Designing a nanobody against a Card1-like endonuclease domain-containing protein

The target, a Card1-like endonuclease domain-containing protein from Pseudomonadota: MIFNNNDSLQYIKGAWFEEYFFLLAKEIPGIQDIALNIKIDSMQENTEEKNEIDVAILYRNVLYVLECKTVNYNKQRDKARDALYKLETLKKLGGLRTQMAFISYHSLPQSVIDRATGAKIKIFEEKDLHNLKAHLEHWMQQ

The starting nanobody, numbered sequentially along its chain: QVQLQESGGGLVQPGGSLRLSCAASGTLSSINLMGWYRQAPGKERELVASIFKRGGTFYAESVEGRFTISRDNVKNTLYLQMNSLKPEDTAMYYCRDVFGSSWGQGTQVTVSS

This is the structural model for those sequences.
Amino acid sequence: MIFNNNDSLQYIKGAWFEEYFFLLAKEIPGIQDIALNIKIDSMQENTEEKNEIDVAILYRNVLYVLECKTVNYNKQRDKARDALYKLETLKKLGGLRTQMAFISYHSLPQSVIDRATGAKIKIFEEKDLHNLKAHLEHWMQQ
Amino acid sequence: QVQLQESGGGLVQPGGSLRLSCAASGTLSSINLMGWYRQAPGKERELVASIFKRGGTFYAESVEGRFTISRDNVKNTLYLQMNSLKPEDTAMYYCRDVFGSSWGQGTQVTVSS
Repeated sequence: MIFNNNDSLQYIKGAWFEEYFFLLAKEIPGIQDIALNIKIDSMQENTEEKNEIDVAILYRNVLYVLECKTVNYNKQRDKARDALYKLETLKKLGGLRTQMAFISYHSLPQSVIDRATGAKIKIFEEKDLHNLKAHLEHWMQQ
Repeated sequence: QVQLQESGGGLVQPGGSLRLSCAASGTLSSINLMGWYRQAPGKERELVASIFKRGGTFYAESVEGRFTISRDNVKNTLYLQMNSLKPEDTAMYYCRDVFGSSWGQGTQVTVSS
């Protein structure tokens, strides 16, 4: 499936991401399995973070966990801490062969990028979304 | 929320085999990602093997090629077949929803000559 820039953004934002990632799994050789909307137990109190993981992909015996965020963290910096804490916790639960990605509909403040990078969490920002399939494929092949 | 009960542990010599079982009180097929963890004395729990709802599997590097995770939806049971066991596989083994919050009592595996 090929998306132009606008179609890719609308597809992800409009809660069509299940179909997008399912089709992506069919198109990338080496994806062994995919799970969507994985329910998890509460990890944080007083947070707007959902008790769900958006996507888990099994690729070449590595677990990839992807979280798609629509919050503009340039306007809500305090929310970024909760989002990153969730990913850091999930990385511990998934173990040594688990890779995490933060996929943001918006550009991210540098402080968020720095913390994610320090925790070895891959970042895909607004500018990456029009070509997200290729970016994900490249990342997983590293 | 599915409740899980581990069994099948024991004492075995190096090079031996064991099969662990995980009986579920609810439907296993409703859980997107099931796994086996282990905790050796003085170490943190680690994910050893997991299986996706659709059947894909992955393994920790230390057990790849020796352990096999499987699921029997008719018996509602998750299994871990452990072959070519080594002393470093000695641990308490737990089955669970990978991203769940609760732990069972576990089943002890001891590999010793």

Every structure and binding effect described here is computed rather than measured.

1. Versus the starting design, our first template, R54→A + F58→I is predicted to bind worse. In the binder's CDR2 loop, R54 rests against target F22, and F58 against target L58 and N61. The replacements remove a long charged side chain and an aromatic ring, but the variant has no reliable pose to show which matters.

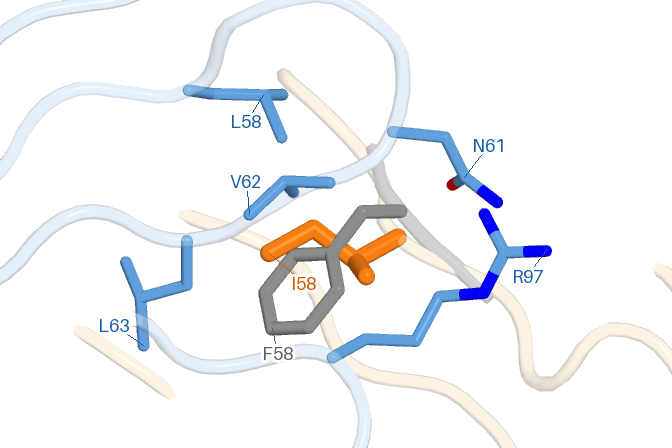
F58→I near target L58, N61 and R97, with the old side chain gray, the new one orange and target residues blue. In every panel, a dashed line is a polar contact in that particular model; the description keeps to bonds found in a majority of the models.

2. Against the target, the R54→N + S102→A variant is predicted to perform worse than the template. Asparagine is shorter than the arginine that reaches target F22, and alanine removes a CDR3 hydroxyl from a residue grazing target D41. The new pose is uncertain, and either replacement could be responsible.

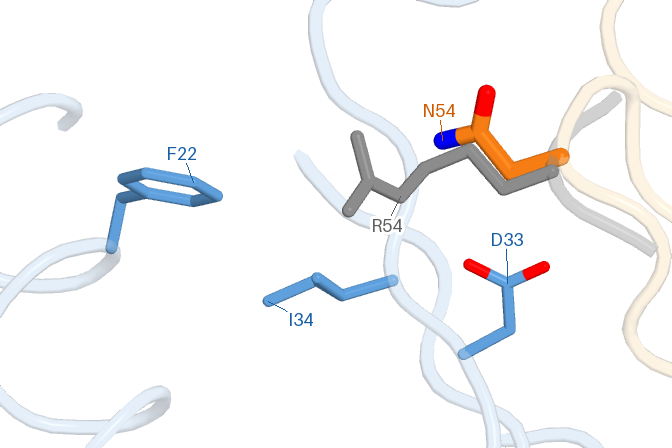
R54→N near target F22, D33 and I34.

3. With R54→Y + F58→S in place, computed binding is weaker than for the template. Tyrosine could in principle stack on target F22, while serine offers target L58 far less nonpolar surface than phenylalanine does. Without a dependable pose, neither idea can be checked.

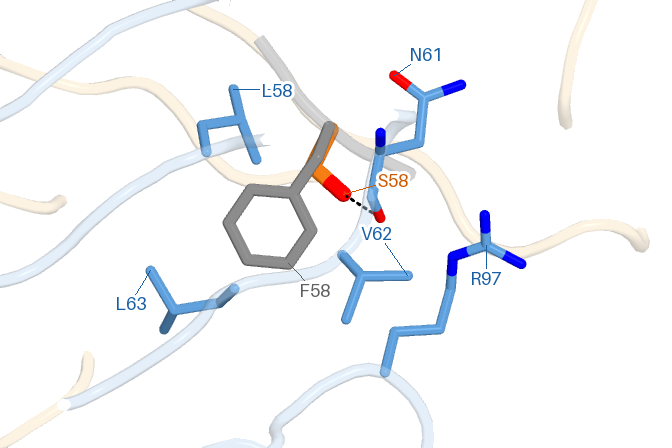
F58→S near target L58, N61 and L63.

4. Were the binder to take on F52→V + R54→N, the expected result would be a loss of binding. Binder F52, in CDR2, spreads across target D33, I34, A35, A56, L58 and L63. Valine probably cannot cover this largely nonpolar patch, though the variant cannot be placed reliably and R54 changes too.

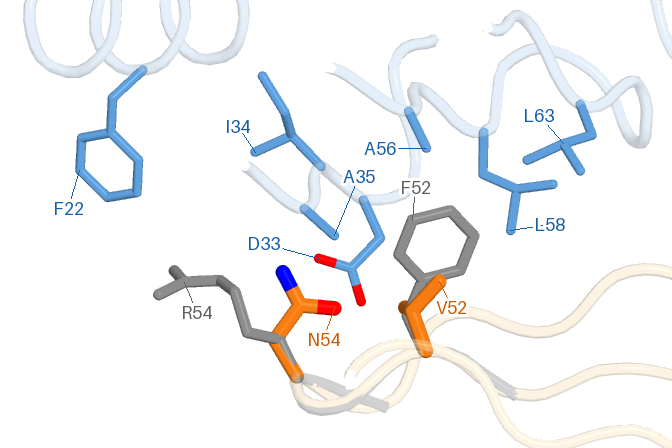
F52→V + R54→N laid onto the template's pose, near target F22, D33, I34 and L58.

5. When you put G55→N into the binder, predicted affinity falls. This CDR2 glycine only brushes target D33, and the variant has no clear pose, so contacts do not explain the loss. The loop may need a backbone shape that glycine adopts more easily.

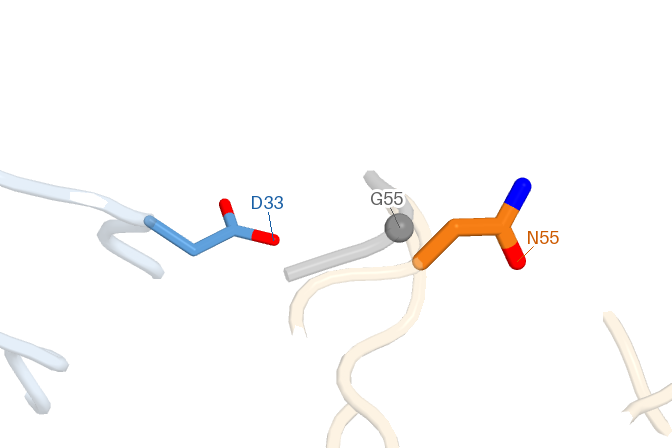
G55→N beside target D33.

6. In terms of predicted binding, R54→K makes the binder inferior to the template. Lysine keeps the positive charge but lacks arginine's flat guanidinium group, which can lie against rings like target F22. Charge alone seems insufficient here, although no trustworthy pose shows why.

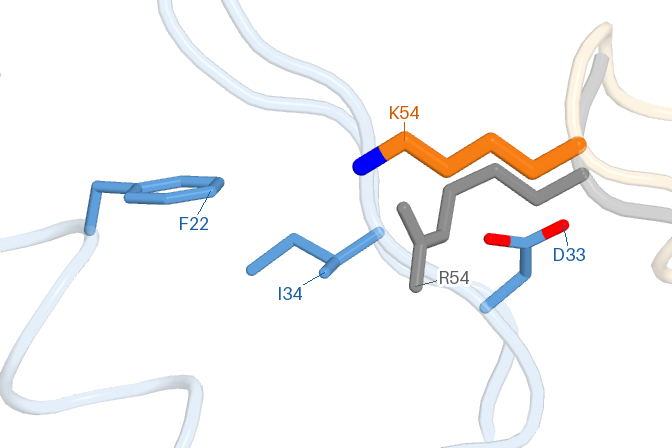
R54→K near target F22, D33 and I34.

7. Versus the template, N32→D + G56→S is predicted to bind better. In CDR1, D32 touches target I38 just as asparagine does. In CDR2, glycine's backbone hydrogen bond to target D33 gives way to a serine that both bonds to and packs against D33. That fuller contact may explain the gain, but neither replacement is tested alone. Binder R54 leaves target F22, so that contact appears dispensable, while binder F52 and F99 lose target A56 and L93, respectively. This variant becomes the template.

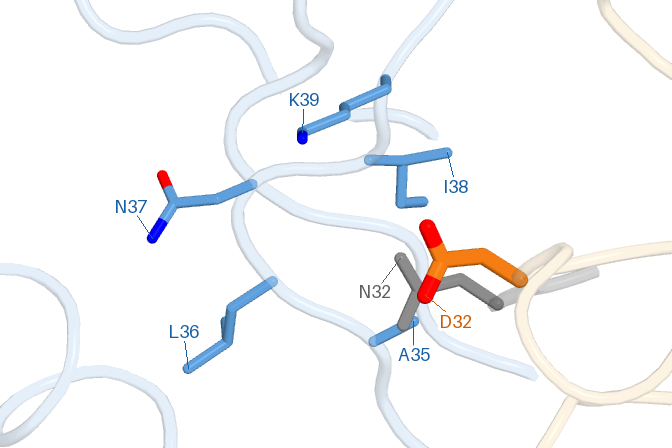
N32→D near target A35, N37, I38 and K39.

8. Against the target, the R96→P variant is modelled to perform better than the template. The CDR3 arginine only skims target L93, and proline makes no lasting contact, so the effect is probably indirect, perhaps through a stiffer loop. The pose shifts: binder D32 moves from target I38 to A35 and the backbone of L36, and binder L33 leaves target L63. Binder L47 takes over from Y37 in hydrogen bonding to the backbone of target L93. The proline is carried forward.

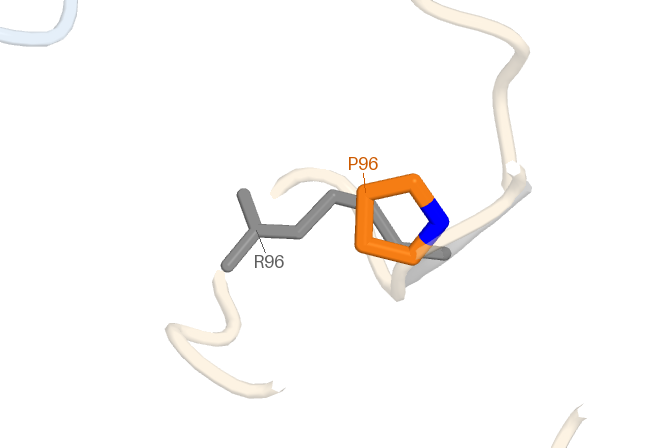
R96→P, with the old binder laid onto the new pose and no target residue close enough to draw.

9. With F58→H + D97→Q in place, predicted binding is stronger than for the template. Binder F58 lies against target L58, L63, R97 and T98. Histidine keeps a flat ring, now against target L58, N61, V62 and L63, and adds a hydrogen bond to the backbone of target R97. In CDR3, D97 has no stable partner, whereas the longer, neutral glutamine bonds to the backbone of target K39 and touches I40. The pose shifts again, returning binder D32 to target I38 and binder Y37 to target L93. Either new hydrogen bond may contribute, and both replacements join the template.

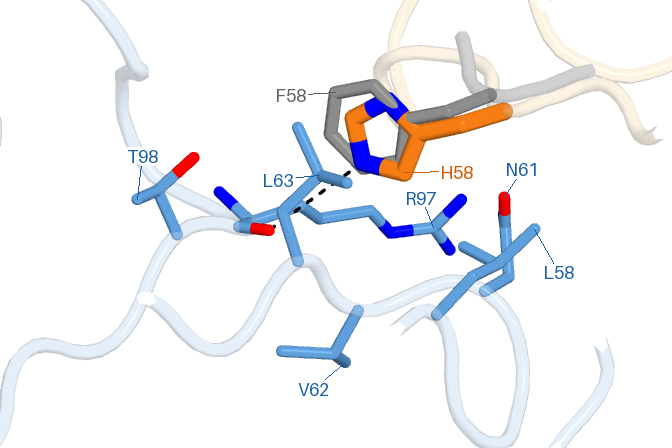
F58→H among target L58, N61, V62, L63, R97 and T98.

10. Were the binder to take on F99→T, the computed result would be a loss of binding. This CDR3 phenylalanine sits against a hydrophobic patch formed by target I53, V65, L90, L93 and G94. Small, polar threonine holds no steady contact and probably leaves the patch poorly covered, even though binder W103 now reaches target L93.

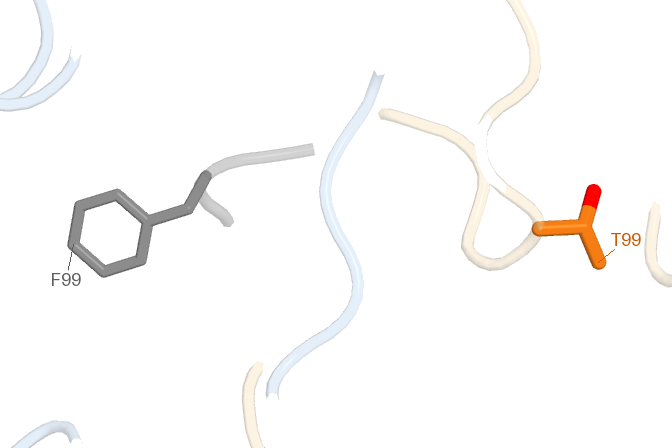
F99→T, with the old binder laid onto the new pose and no target residue near enough to show.

11. When you put Y59→D + F99→L into the binder, expected affinity falls. In CDR2, D59 keeps tyrosine's backbone hydrogen bonds to target N61 and R97, adding a side-chain bond to the former and a salt bridge with the latter. Leucine, however, reaches only I53 and L90 of the target's hydrophobic patch. Binder H58 also loses target L63, and binder E64 its bond to target N61. These losses plausibly outweigh the new polar contacts.

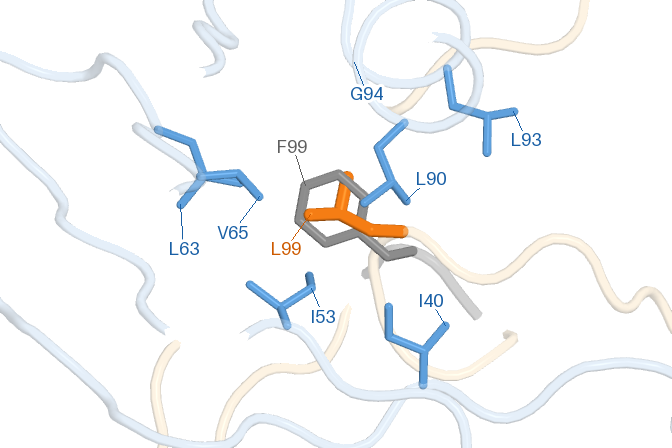
F99→L beside target I53, V65, L90 and L93.

12. In terms of modelled binding, S56→I + G100→N makes the binder far inferior to the template. Binder S56 hydrogen bonds to target D33 and the backbone of Q32. Isoleucine touches both, plus target L58, but has no hydroxyl to bond with. In CDR3, G100 hardly meets target D41, while asparagine bonds to its backbone and packs against it and I40. Those gains apparently cannot offset the disruption around CDR2, where binder H58 also loses its bond to target R97, though either replacement could be at fault.

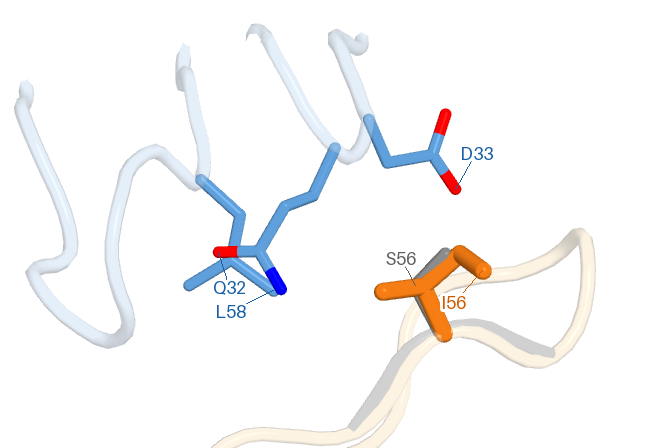
S56→I beside target Q32, D33 and L58.

13. Versus the template, F52→L + V98→S is predicted to bind far worse. Phenylalanine covers target D33, I34, A35, L58 and L63, while leucine retains only D33. Binder position 98 trades a faint touch on target I40 for contact with D41, and binder Y37, S56 and Q97 lose hydrogen bonds to the target's backbone. The missing ring is a likely cause, but it is not isolated.

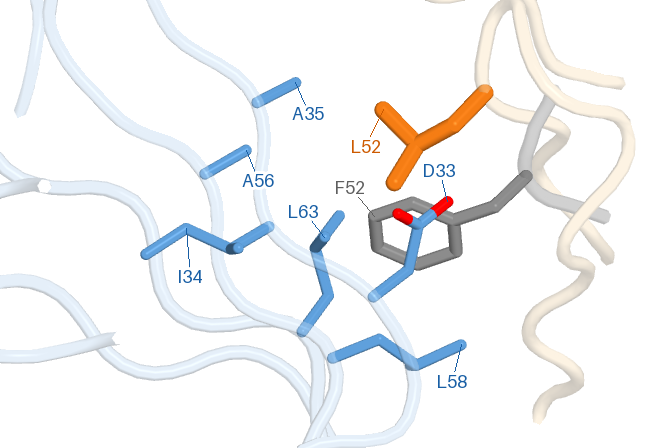
F52→L near target D33, I34, A35, L58 and L63.

14. Against the target, the Q97→W variant is computed to perform worse than the template. Tryptophan leans on target K39 but gives up glutamine's bond to that residue's backbone and its contact with target I40. Binder Y37 also loses its bond to target L93. A slim amide seems to suit this target loop better than a bulky ring.

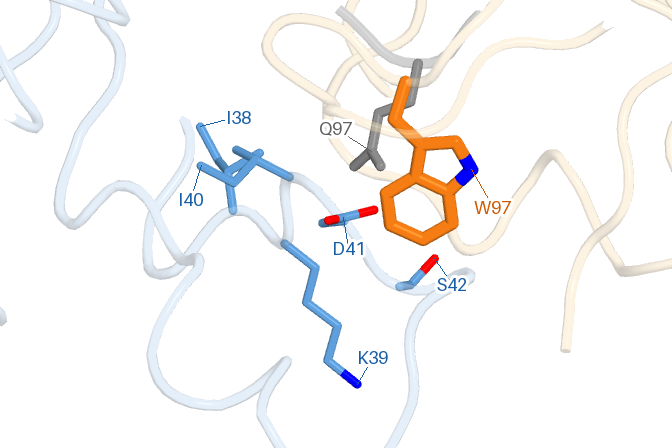
Q97→W along target I38, K39, I40, D41 and S42.

15. With F52→G + T57→R in place, predicted binding is far weaker than for the template. Glycine removes the whole side chain that covers target I34, A35 and their neighbors. Arginine adds bulk and charge where threonine only grazes target L58 and N61. No credible pose emerges, so blaming the exposed patch remains an inference.

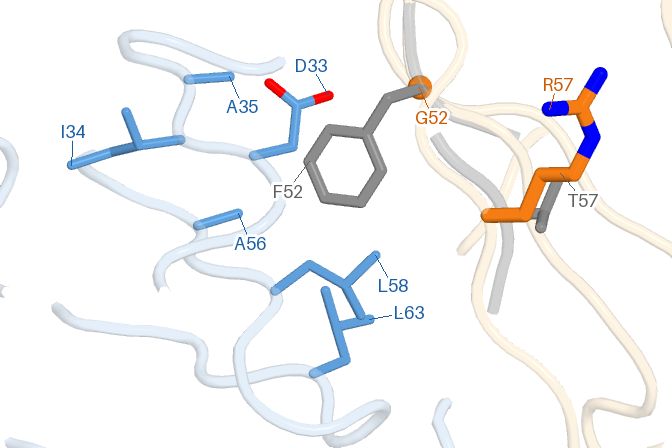
F52→G + T57→R near target D33, I34, A35, L58 and L63.

16. Were the binder to take on R54→S + Q97→D, the expected result would be a large loss of binding. Serine hydrogen bonds to target D33, which arginine scarcely touches. Aspartate keeps contact with target I40 but bonds to the backbone of target D41 and S42 instead of K39. Binder Y37 and S56 lose their bonds to target L93 and Q32, respectively. A negative charge near target D41 may be unfavorable, although the two replacements cannot be separated.

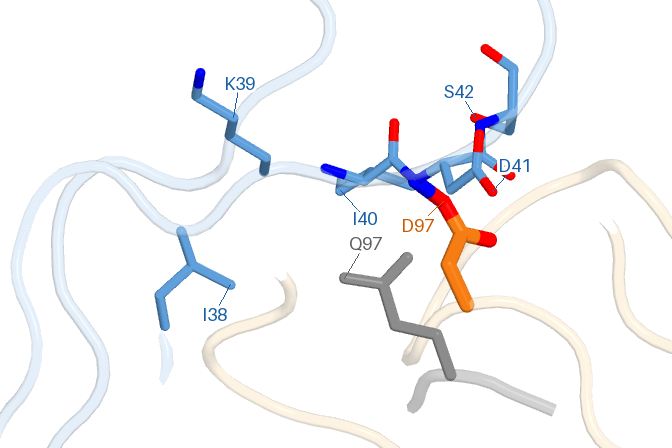
Q97→D beside target K39, I40, D41 and S42.

The best design is variant 9, which carries N32→D + G56→S + F58→H + R96→P + D97→Q. Its interface is modelled with confidence, and it is predicted to bind far better than the start: QVQLQESGGGLVQPGGSLRLSCAASGTLSSIDLMGWYRQAPGKERELVASIFKRGSTHYAESVEGRFTISRDNVKNTLYLQMNSLKPEDTAMYYCPQVFGSSWGQGTQVTVSS

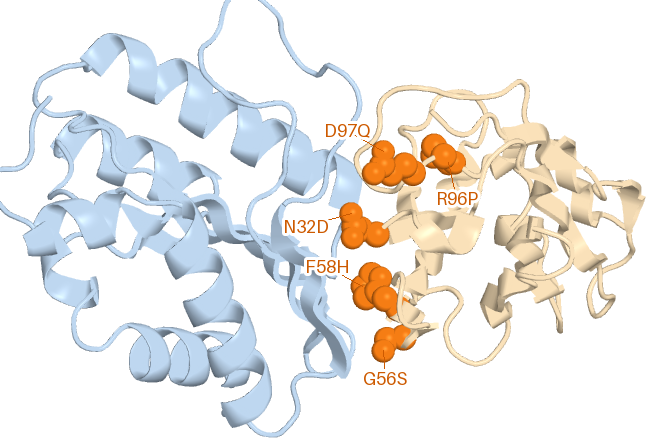
The final complex, with the target pale blue, the binder pale orange and side chains that differ from the start as orange spheres.

The predictions favor a binder with two aromatic anchors: F52 on the patch around target I34, A35, L58 and L63, and F99 on the patch around target I53, V65, L90 and L93. Around them, they favor polar side chains that both pack and hydrogen bond: binder S56 at target Q32 and D33, binder H58 between target L58 and R97, and binder Q97 at target K39 and I40. Binder Y37, Y59, E64, S101 and S102 supply further hydrogen bonds, and P96 helps without steady contact.

They argue against replacing binder R54 or G55 and against tryptophan at 97. Every variant that shrinks an anchor also fares worse, as do those with isoleucine at 56 or a return to aspartate at 97, though most of this evidence comes from paired replacements. Above all, they favor keeping both hydrophobic patches covered, even when an alternative offers new polar contacts.